# Designing a minibinder against a DUF4864 protein

The site on this DUF4864 domain-containing protein from Qipengyuania posed a mixed chemical problem. An exposed strand offered backbone hydrogen bonds, while the helices beside it presented greasy side chains bordered by charged ones. A binder had to cover the greasy patch without leaving polar groups buried and unpaired.

The target sequence: MTKRYIPLALAFLATPLAAHDQTKELLSEPSAGDYAAAQEAIAPVIDHLEKGDPKAAVDLISSSSKIFASKTNELNVLVSKVRTMYDIYGPVEKCVAIERDHASELRVKFAYLCQHREFLVRWDFTLDHVPERWIVSNFRFSDTY

The starting minibinder, 63 residues long: MEYEMVADDNGDAKLIITRDIGDGYYEEQTISSDDDGVTIEVYIMYEDDDEPIEETTYFYPAQ

Predicted structure:
């Protein structure tokens, strides 16, 4: 009984102590509703990419995510490179969600493959749950996936 | 080519451009701007080595 009492007795006596330590059990993973809300927040961005309007896609991100609002030079370079992908690989038929992951209940990641006429381009978006909405905190695209 | 907009812990962001240049080498370019201008840092990297083989910094002052 003593081994149960020190390791298992801490586990046995720790049933109330484990109830006191709630940090590990609380909200460690996004709910299905959280994922749906985060994906809904990125859906207009994906729609613009499908329509061949990367400027509009990036403008949605920068208007909703203050950390990008002052980064006009960086965003213009990025938009220019996306346009080059359209020139080289042709228009987009569709973008398909291929991966979903999370770092916590407050940070999720989505990956999409955008199907151009001549190739596939991968996009990755990291979204953070701020009060009342999900915002993009990181995004990436690559033709070397 | 890979293009990434990355936020840092200070609430700032930068553009990272990664280009495979062959034979285990790749180029990593970081573009960031502030009130003083635009900084471009270019690193030539080999595989998973920690130190760049070559690094160059360009600075373009604001008007």

Every structure and binding verdict here was a prediction from modeling, not a measurement. A script chose the edits, building each mutant on the best design so far. All edits were to the binder, and residues numbered 67 or higher belong to the target.

## The paired strand and its neighbors

The first mutant had tryptophan in place of Tyr3 and isoleucine in place of Met5. The original residues paired their backbones with the target's Phe141 and Phe139, respectively. Tyr3 also leaned on Lys81, and Met5 nestled among Phe68, Glu74, Leu75 and Leu78. Modeling suggested that, upon these edits, the binder lost much of its affinity. No reliable bound arrangement emerged. A larger ring or a branched side chain may have disturbed the pairing, but neither was tested alone.

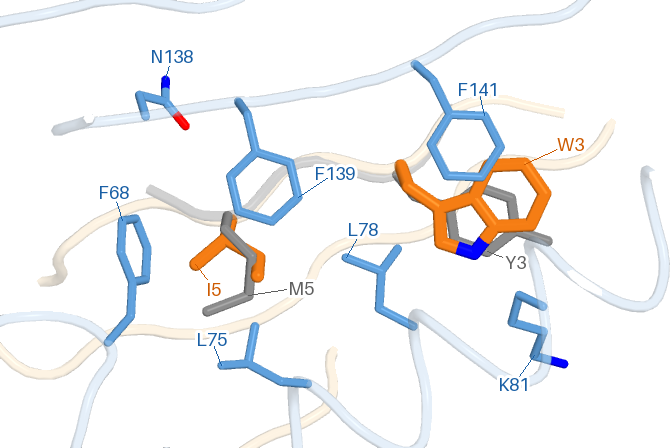
Tryptophan in place of Tyr3 and isoleucine in place of Met5, with old side chains gray, new ones orange, and target residues, including Phe68, Leu78 and Phe141, blue. Throughout, dashed lines are the polar contacts of just the one model drawn; some don't hold up in repeat predictions, and the text doesn't count them.

Next came glycine in place of Met1, whose backbone hydrogen-bonded to the target's Ser142 and Asp143. The edit was expected to improve binding, and it was kept. Glycine made the same bonds, so the contacts did not explain the gain. Perhaps the chain's tip settled more easily without a side chain.

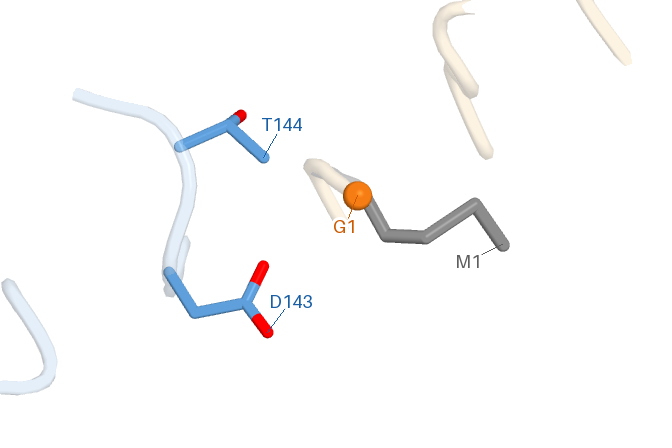
Glycine in place of Met1, beside the target's Asp143 and Thr144.

Threonine in place of Glu2 came with arginine in place of Glu28 and aspartate in place of Tyr43. Of the old residues, only Glu2 steadily touched the target, resting against Ser142 and forming a salt bridge with Arg140. Introducing these edits increased the predicted affinity, and all three were carried forward. Thr2 gave up the salt bridge and hydrogen-bonded to Ser142. Threonine suits strands, which may have helped, though the other edits could also have contributed.

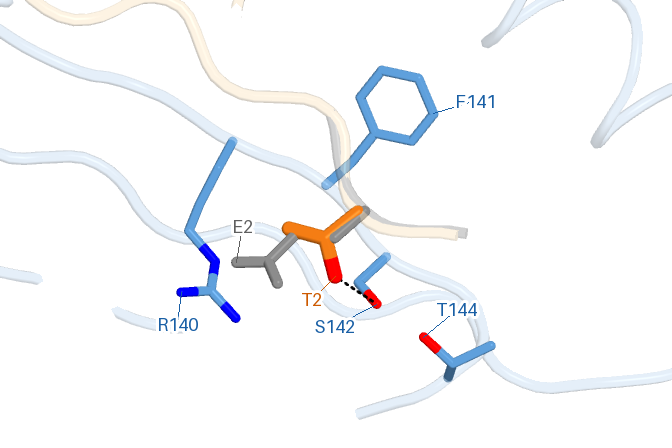
Threonine in place of Glu2, near the target's Arg140 and Ser142.

On the binder's second strand, a mutant carried valine in place of Gly11, which had grazed the target's Ile67. With valine there, the modeled binder appeared to fall far short of the best design so far. Val11 found no lasting contact. The fold may have needed a backbone shape that glycine adopts more easily.

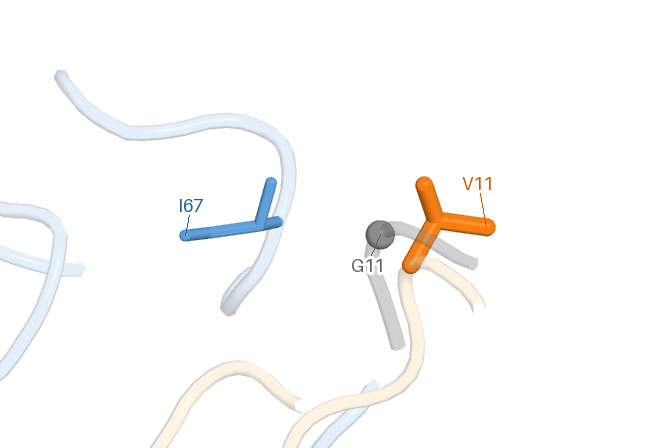
Valine in place of Gly11, with the target's Ile67.

## The hydrophobic patch and its rim

One mutant combined threonine in place of Glu4, valine in place of Met5 and arginine in place of Ser33. Glu4 had hydrogen-bonded to the target's Asn138 and lain against Arg140, Met5 had filled the greasy patch, and Ser33 had bonded to Lys71 and Glu74. For this trio, the model expected binding to fall sharply. It could not place the binder with confidence. Valine may have been too short for the patch, or arginine too large for the rim.

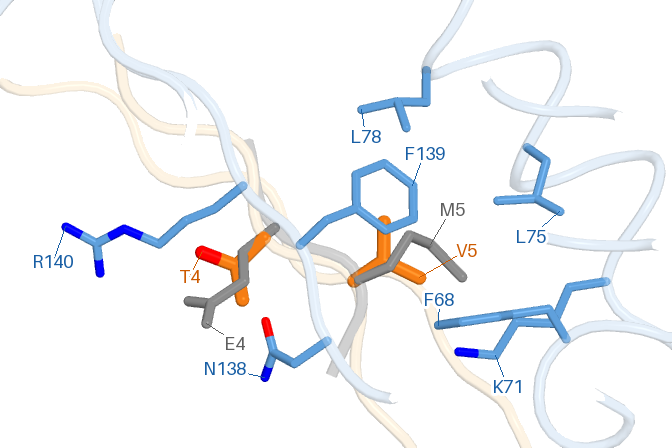
Threonine in place of Glu4 and valine in place of Met5, with the target's Phe68, Leu78, Asn138 and Arg140.

The same contacts were at stake with tyrosine in place of Glu4, phenylalanine in place of Met5 and methionine in place of Ser33. These edits seemed to diminish predicted affinity greatly. Again the binder's position was uncertain. All three side chains grew, so crowding was plausible, as was the loss of polar bonds.

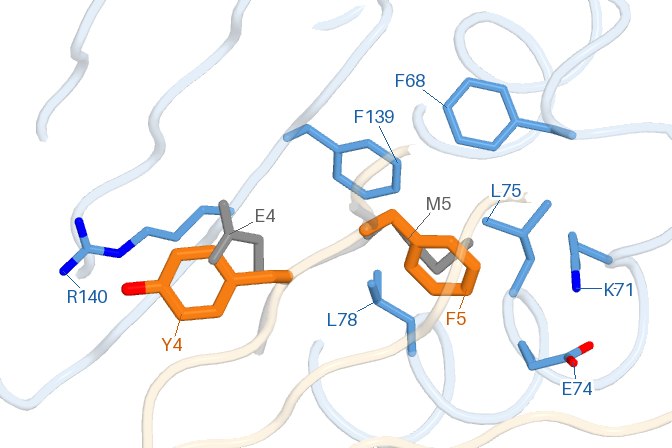
Tyrosine in place of Glu4 and phenylalanine in place of Met5, with the target's Phe68, Leu75, Phe139 and Arg140.

## The outer strands and the polar rim

Threonine in place of Glu55 changed a fifth-strand residue that had no regular contact with the target. Modeling suggested that the binder roughly retained its affinity. Thr55 found no partner either, and the edit was not kept.

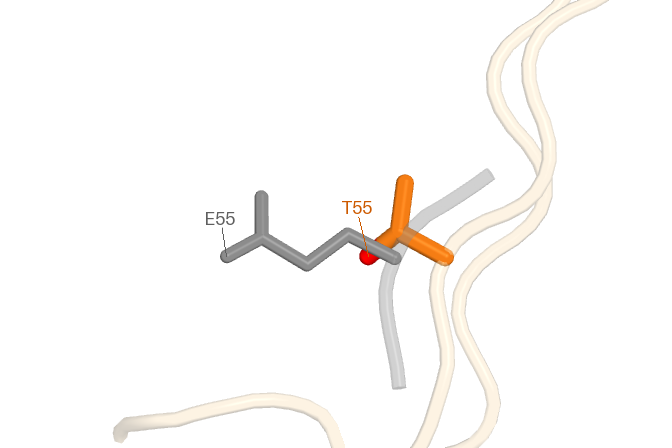
Threonine in place of Glu55, with no target residue near enough to draw.

Glutamate in place of Thr57 altered another residue outside the interface. It was expected to leave binding about as it was, and was not adopted. The new charge probably sat too far from the target to matter.

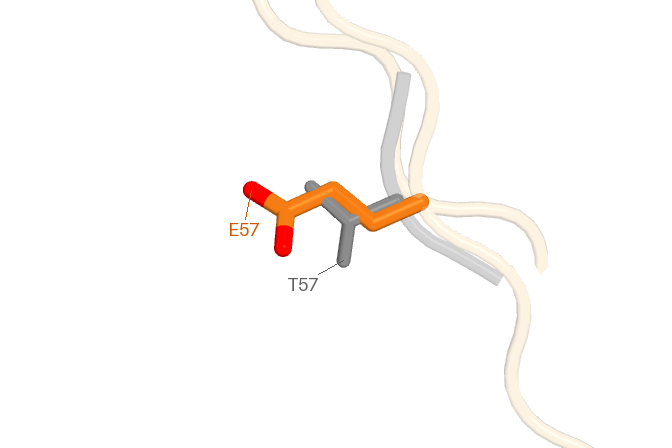
Glutamate in place of Thr57, with no target residue in range.

A further mutant joined threonine in place of Glu55 with glutamate in place of Thr57, both away from the target. Introducing the pair left the computed affinity essentially unchanged. The swap merely moved a charge along the strand, and the best design so far stood.

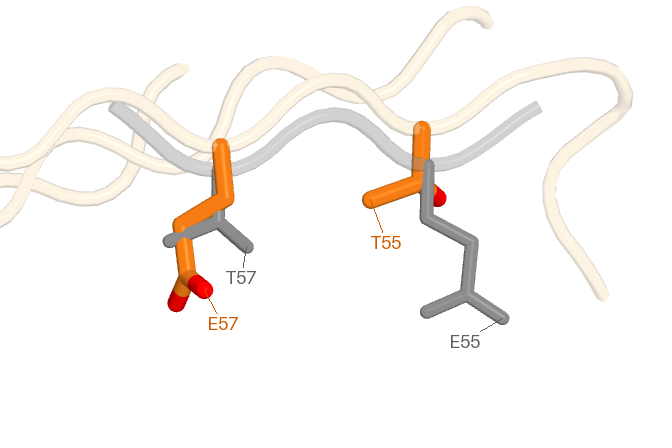
Threonine in place of Glu55 and glutamate in place of Thr57, with no target residue nearby.

Glutamate in place of Thr57 then accompanied asparagine in place of Ser32, which had brushed the target's Glu74. With both present, the modeled binder appeared to match the best design so far. Asn32 hydrogen-bonded to Lys71, while the binder's Leu15 lost touch with Leu78, possibly an even trade. Neither edit was retained from this mutant.

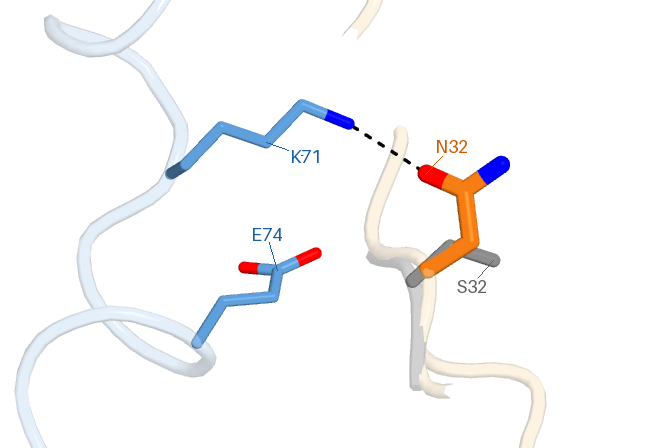
Asparagine in place of Ser32, near the target's Lys71 and Glu74.

Another mutant had glutamate in place of Thr2, alanine in place of Asp12 and isoleucine in place of Val38. Thr2 had bonded to the target's Ser142, Asp12 had formed a salt bridge with Lys71, and Val38 had touched Asn73. The combination seemed to cut predicted affinity severely. No dependable complex emerged. Since earlier designs had accommodated Glu2, suspicion fell more on the lost salt bridge or the bulkier Ile38.

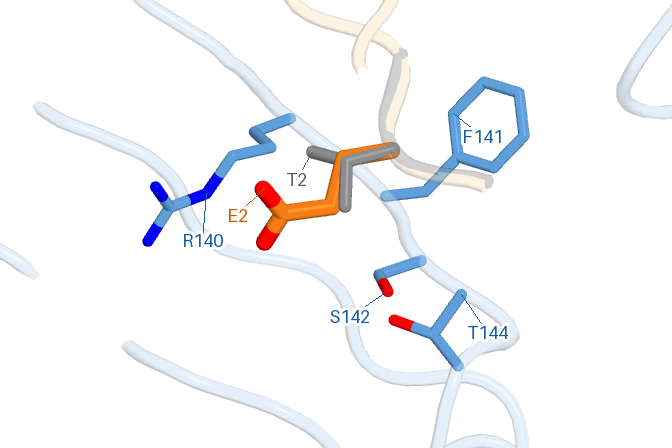
Glutamate in place of Thr2, with the target's Arg140 and Ser142.

## From the chain's tip to the helix face

Glutamine in place of Gly1 revisited the backbone link to the target's Ser142 and Asp143. For this edit, the model expected binding to fall steeply. Gln1 kept those bonds and added one to Thr144, so the contacts offered no explanation. Glycine had now outranked both methionine and glutamine, suggesting that a long side chain was a burden here.

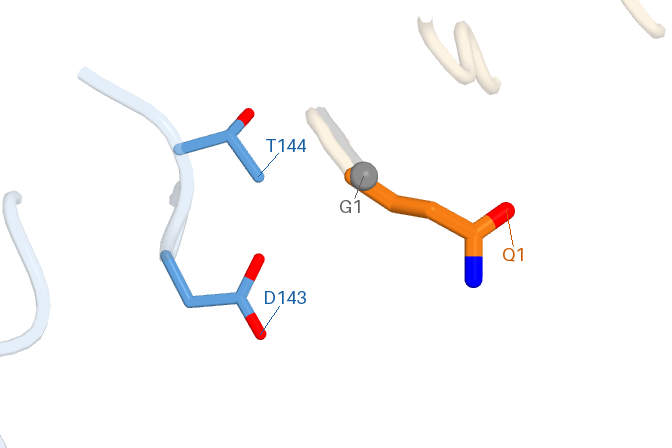
Glutamine in place of Gly1, beside the target's Asp143 and Thr144.

Alanine in place of Glu4 was paired with methionine in place of Ile17. Glu4 had engaged the target's Asn138 and Arg140, whereas Ile17 scarcely reached Val77. Modeling suggested that the binder gained affinity, and both edits were kept. Met17 lay against Val77 and Lys81, its longer reach plausibly covering more of the helix. Ala4 still touched Arg140 but lost the bond to Asn138. Elsewhere, the binder's Ala7 backbone bonded to Asn138, and its Ser33 to Asn73.

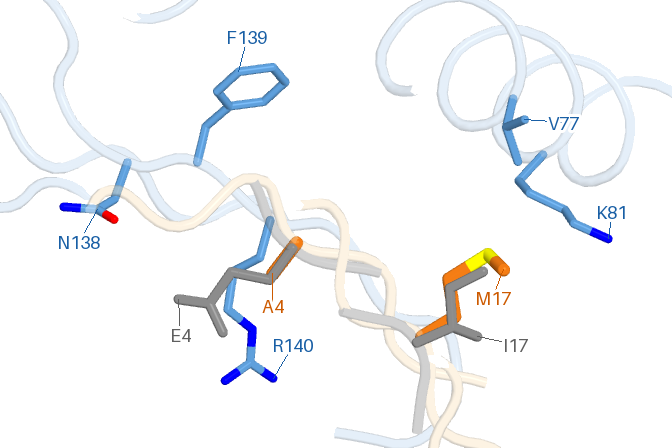
Alanine in place of Glu4 and methionine in place of Ile17, with the target's Val77, Lys81, Asn138 and Arg140.

Then came phenylalanine in place of Met5, proline in place of Ala13 and alanine in place of Ser33. Met5 had occupied the greasy patch, Ala13 had touched the target's Phe68 and bonded through its backbone to Lys71, and Ser33 had bonded to Lys71, Asn73 and Glu74. The edits were expected to weaken binding greatly. The model found no convincing fit. Proline can disrupt a strand, though the rigid phenyl ring or the missing hydroxyl could equally have been responsible.

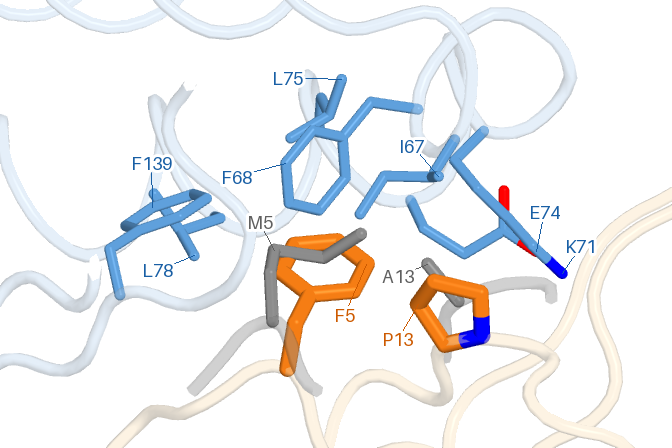
Phenylalanine in place of Met5 and proline in place of Ala13, with the target's Phe68, Lys71 and Leu78.

Glutamate in place of Ala13 changed that neighbor of the target's Phe68 and Lys71 on its own. Introducing it markedly decreased the predicted affinity. Glu13 kept the old contacts and reached Ile67, but the binder's Met17 slipped off Lys81. Pressing a charge against greasy residues probably cost more than the extra contact returned.

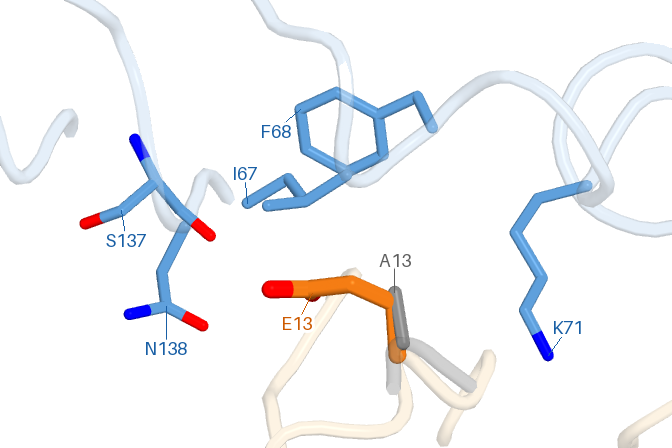
Glutamate in place of Ala13, near the target's Ile67, Phe68 and Lys71.

## Across the binder's sheet

Glutamate in place of Ala4 arrived with alanine in place of Val6 and asparagine in place of Ser32. Ala4 had rested on the target's Arg140, while Val6 and Ser32 had skimmed Asn138 and Glu74, respectively. With these edits, the modeled binder appeared to outbind the best design so far, and it took over. Glu4 regained its bond to Asn138 as Ala7 lost its own, and Ala6 lightly touched Ser137 and Asn138. Asn32 bonded to Lys71, which Met5 now also reached. Glu4 had earlier been removed in an improved mutant, and Asn32 had appeared in a neutral one, so the gain may have come from Ala6 or from the combination.

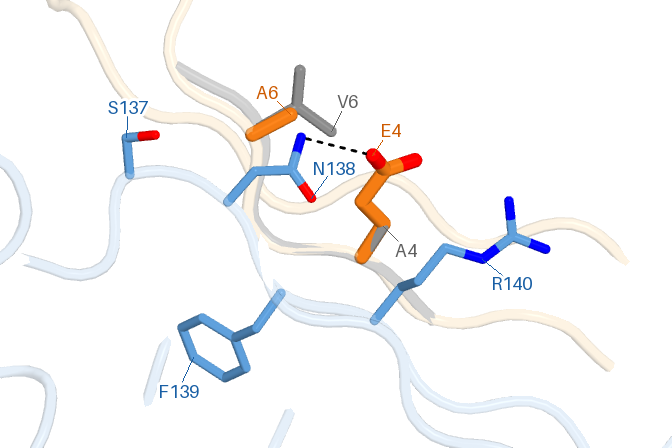
Glutamate in place of Ala4 and alanine in place of Val6, with the target's Ser137, Asn138 and Arg140.

The next mutant carried glutamate in place of Tyr3, leucine in place of Glu4 and leucine in place of Gly11. Tyr3 had lain against the target's Lys81, Met85 and Phe141, Glu4 against Asn138 and Arg140, and Gly11 just within reach of Ile67. The set seemed to diminish computed affinity drastically. No trustworthy placement resulted. Losing the aromatic ring was a plausible cause, as was replacing Gly11, where valine had already fared badly.

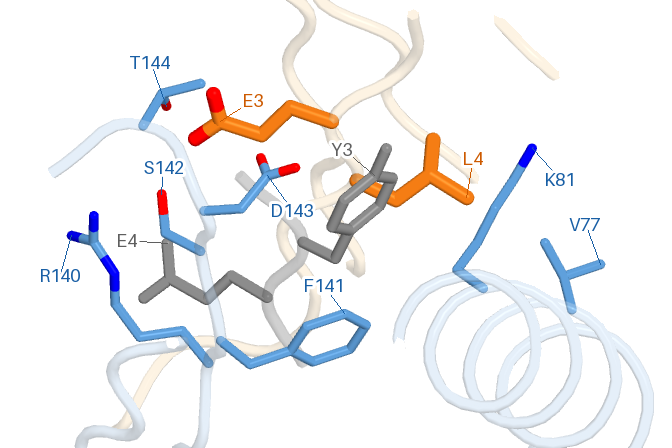
Glutamate in place of Tyr3 and leucine in place of Glu4, laid onto the earlier design's pose beside the target's Lys81, Arg140 and Phe141.

Phenylalanine in place of Leu15 enlarged a side chain seated against the target's Glu74, Val77 and Leu78. For this edit, the model expected binding to fall a long way. Phe15 touched the same residues, but the binder's Met17 lost Val77, suggesting that the ring crowded its neighbor.

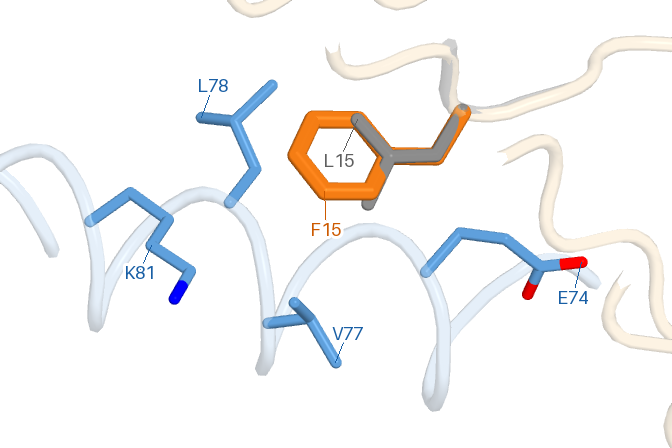
Phenylalanine in place of Leu15, against the target's Glu74, Val77 and Leu78.

## What this target wants

The best design overall was predicted to bind far better than the start. It carried Gly1, Thr2, Ala6, Met17, Arg28, Asn32 and Asp43, with position 4 back at glutamate.

Its sequence: GTYEMAADDNGDAKLIMTRDIGDGYYERQTINSDDDGVTIEVDIMYEDDDEPIEETTYFYPAQ

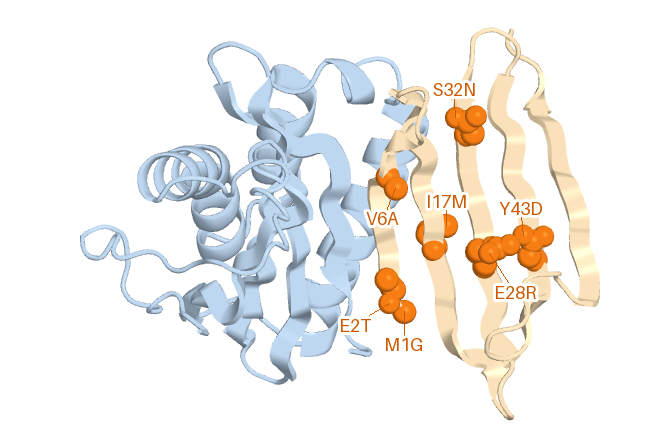
The whole final complex, with the target pale blue, the binder pale orange and side chains that differ from the start as orange spheres.

The predictions favored a binder whose backbone paired with the target's Phe139, Phe141 and Asp143, with an aromatic Tyr3 and a flexible, hydrophobic Met5 covering the adjoining surface. Every mutant that replaced either fared badly, although each carried other edits too. Against the helices, the preferred set was a small Ala13, a medium-sized Leu15 and a long Met17. Polar residues lined the edges: Asp12, Asn32 and Ser33 around the target's Lys71, Asn73 and Glu74, Thr2 at Ser142, and Glu4 at Asn138, though alanine also served at position 4.

The models disfavored long side chains at binder position 1, replacing Gly11, a negative charge at 13 and a phenyl ring at 15, and were indifferent to the edits at 55 and 57. They favored side chains that fitted alongside their neighbors, and an added contact alone did not ensure better predicted binding.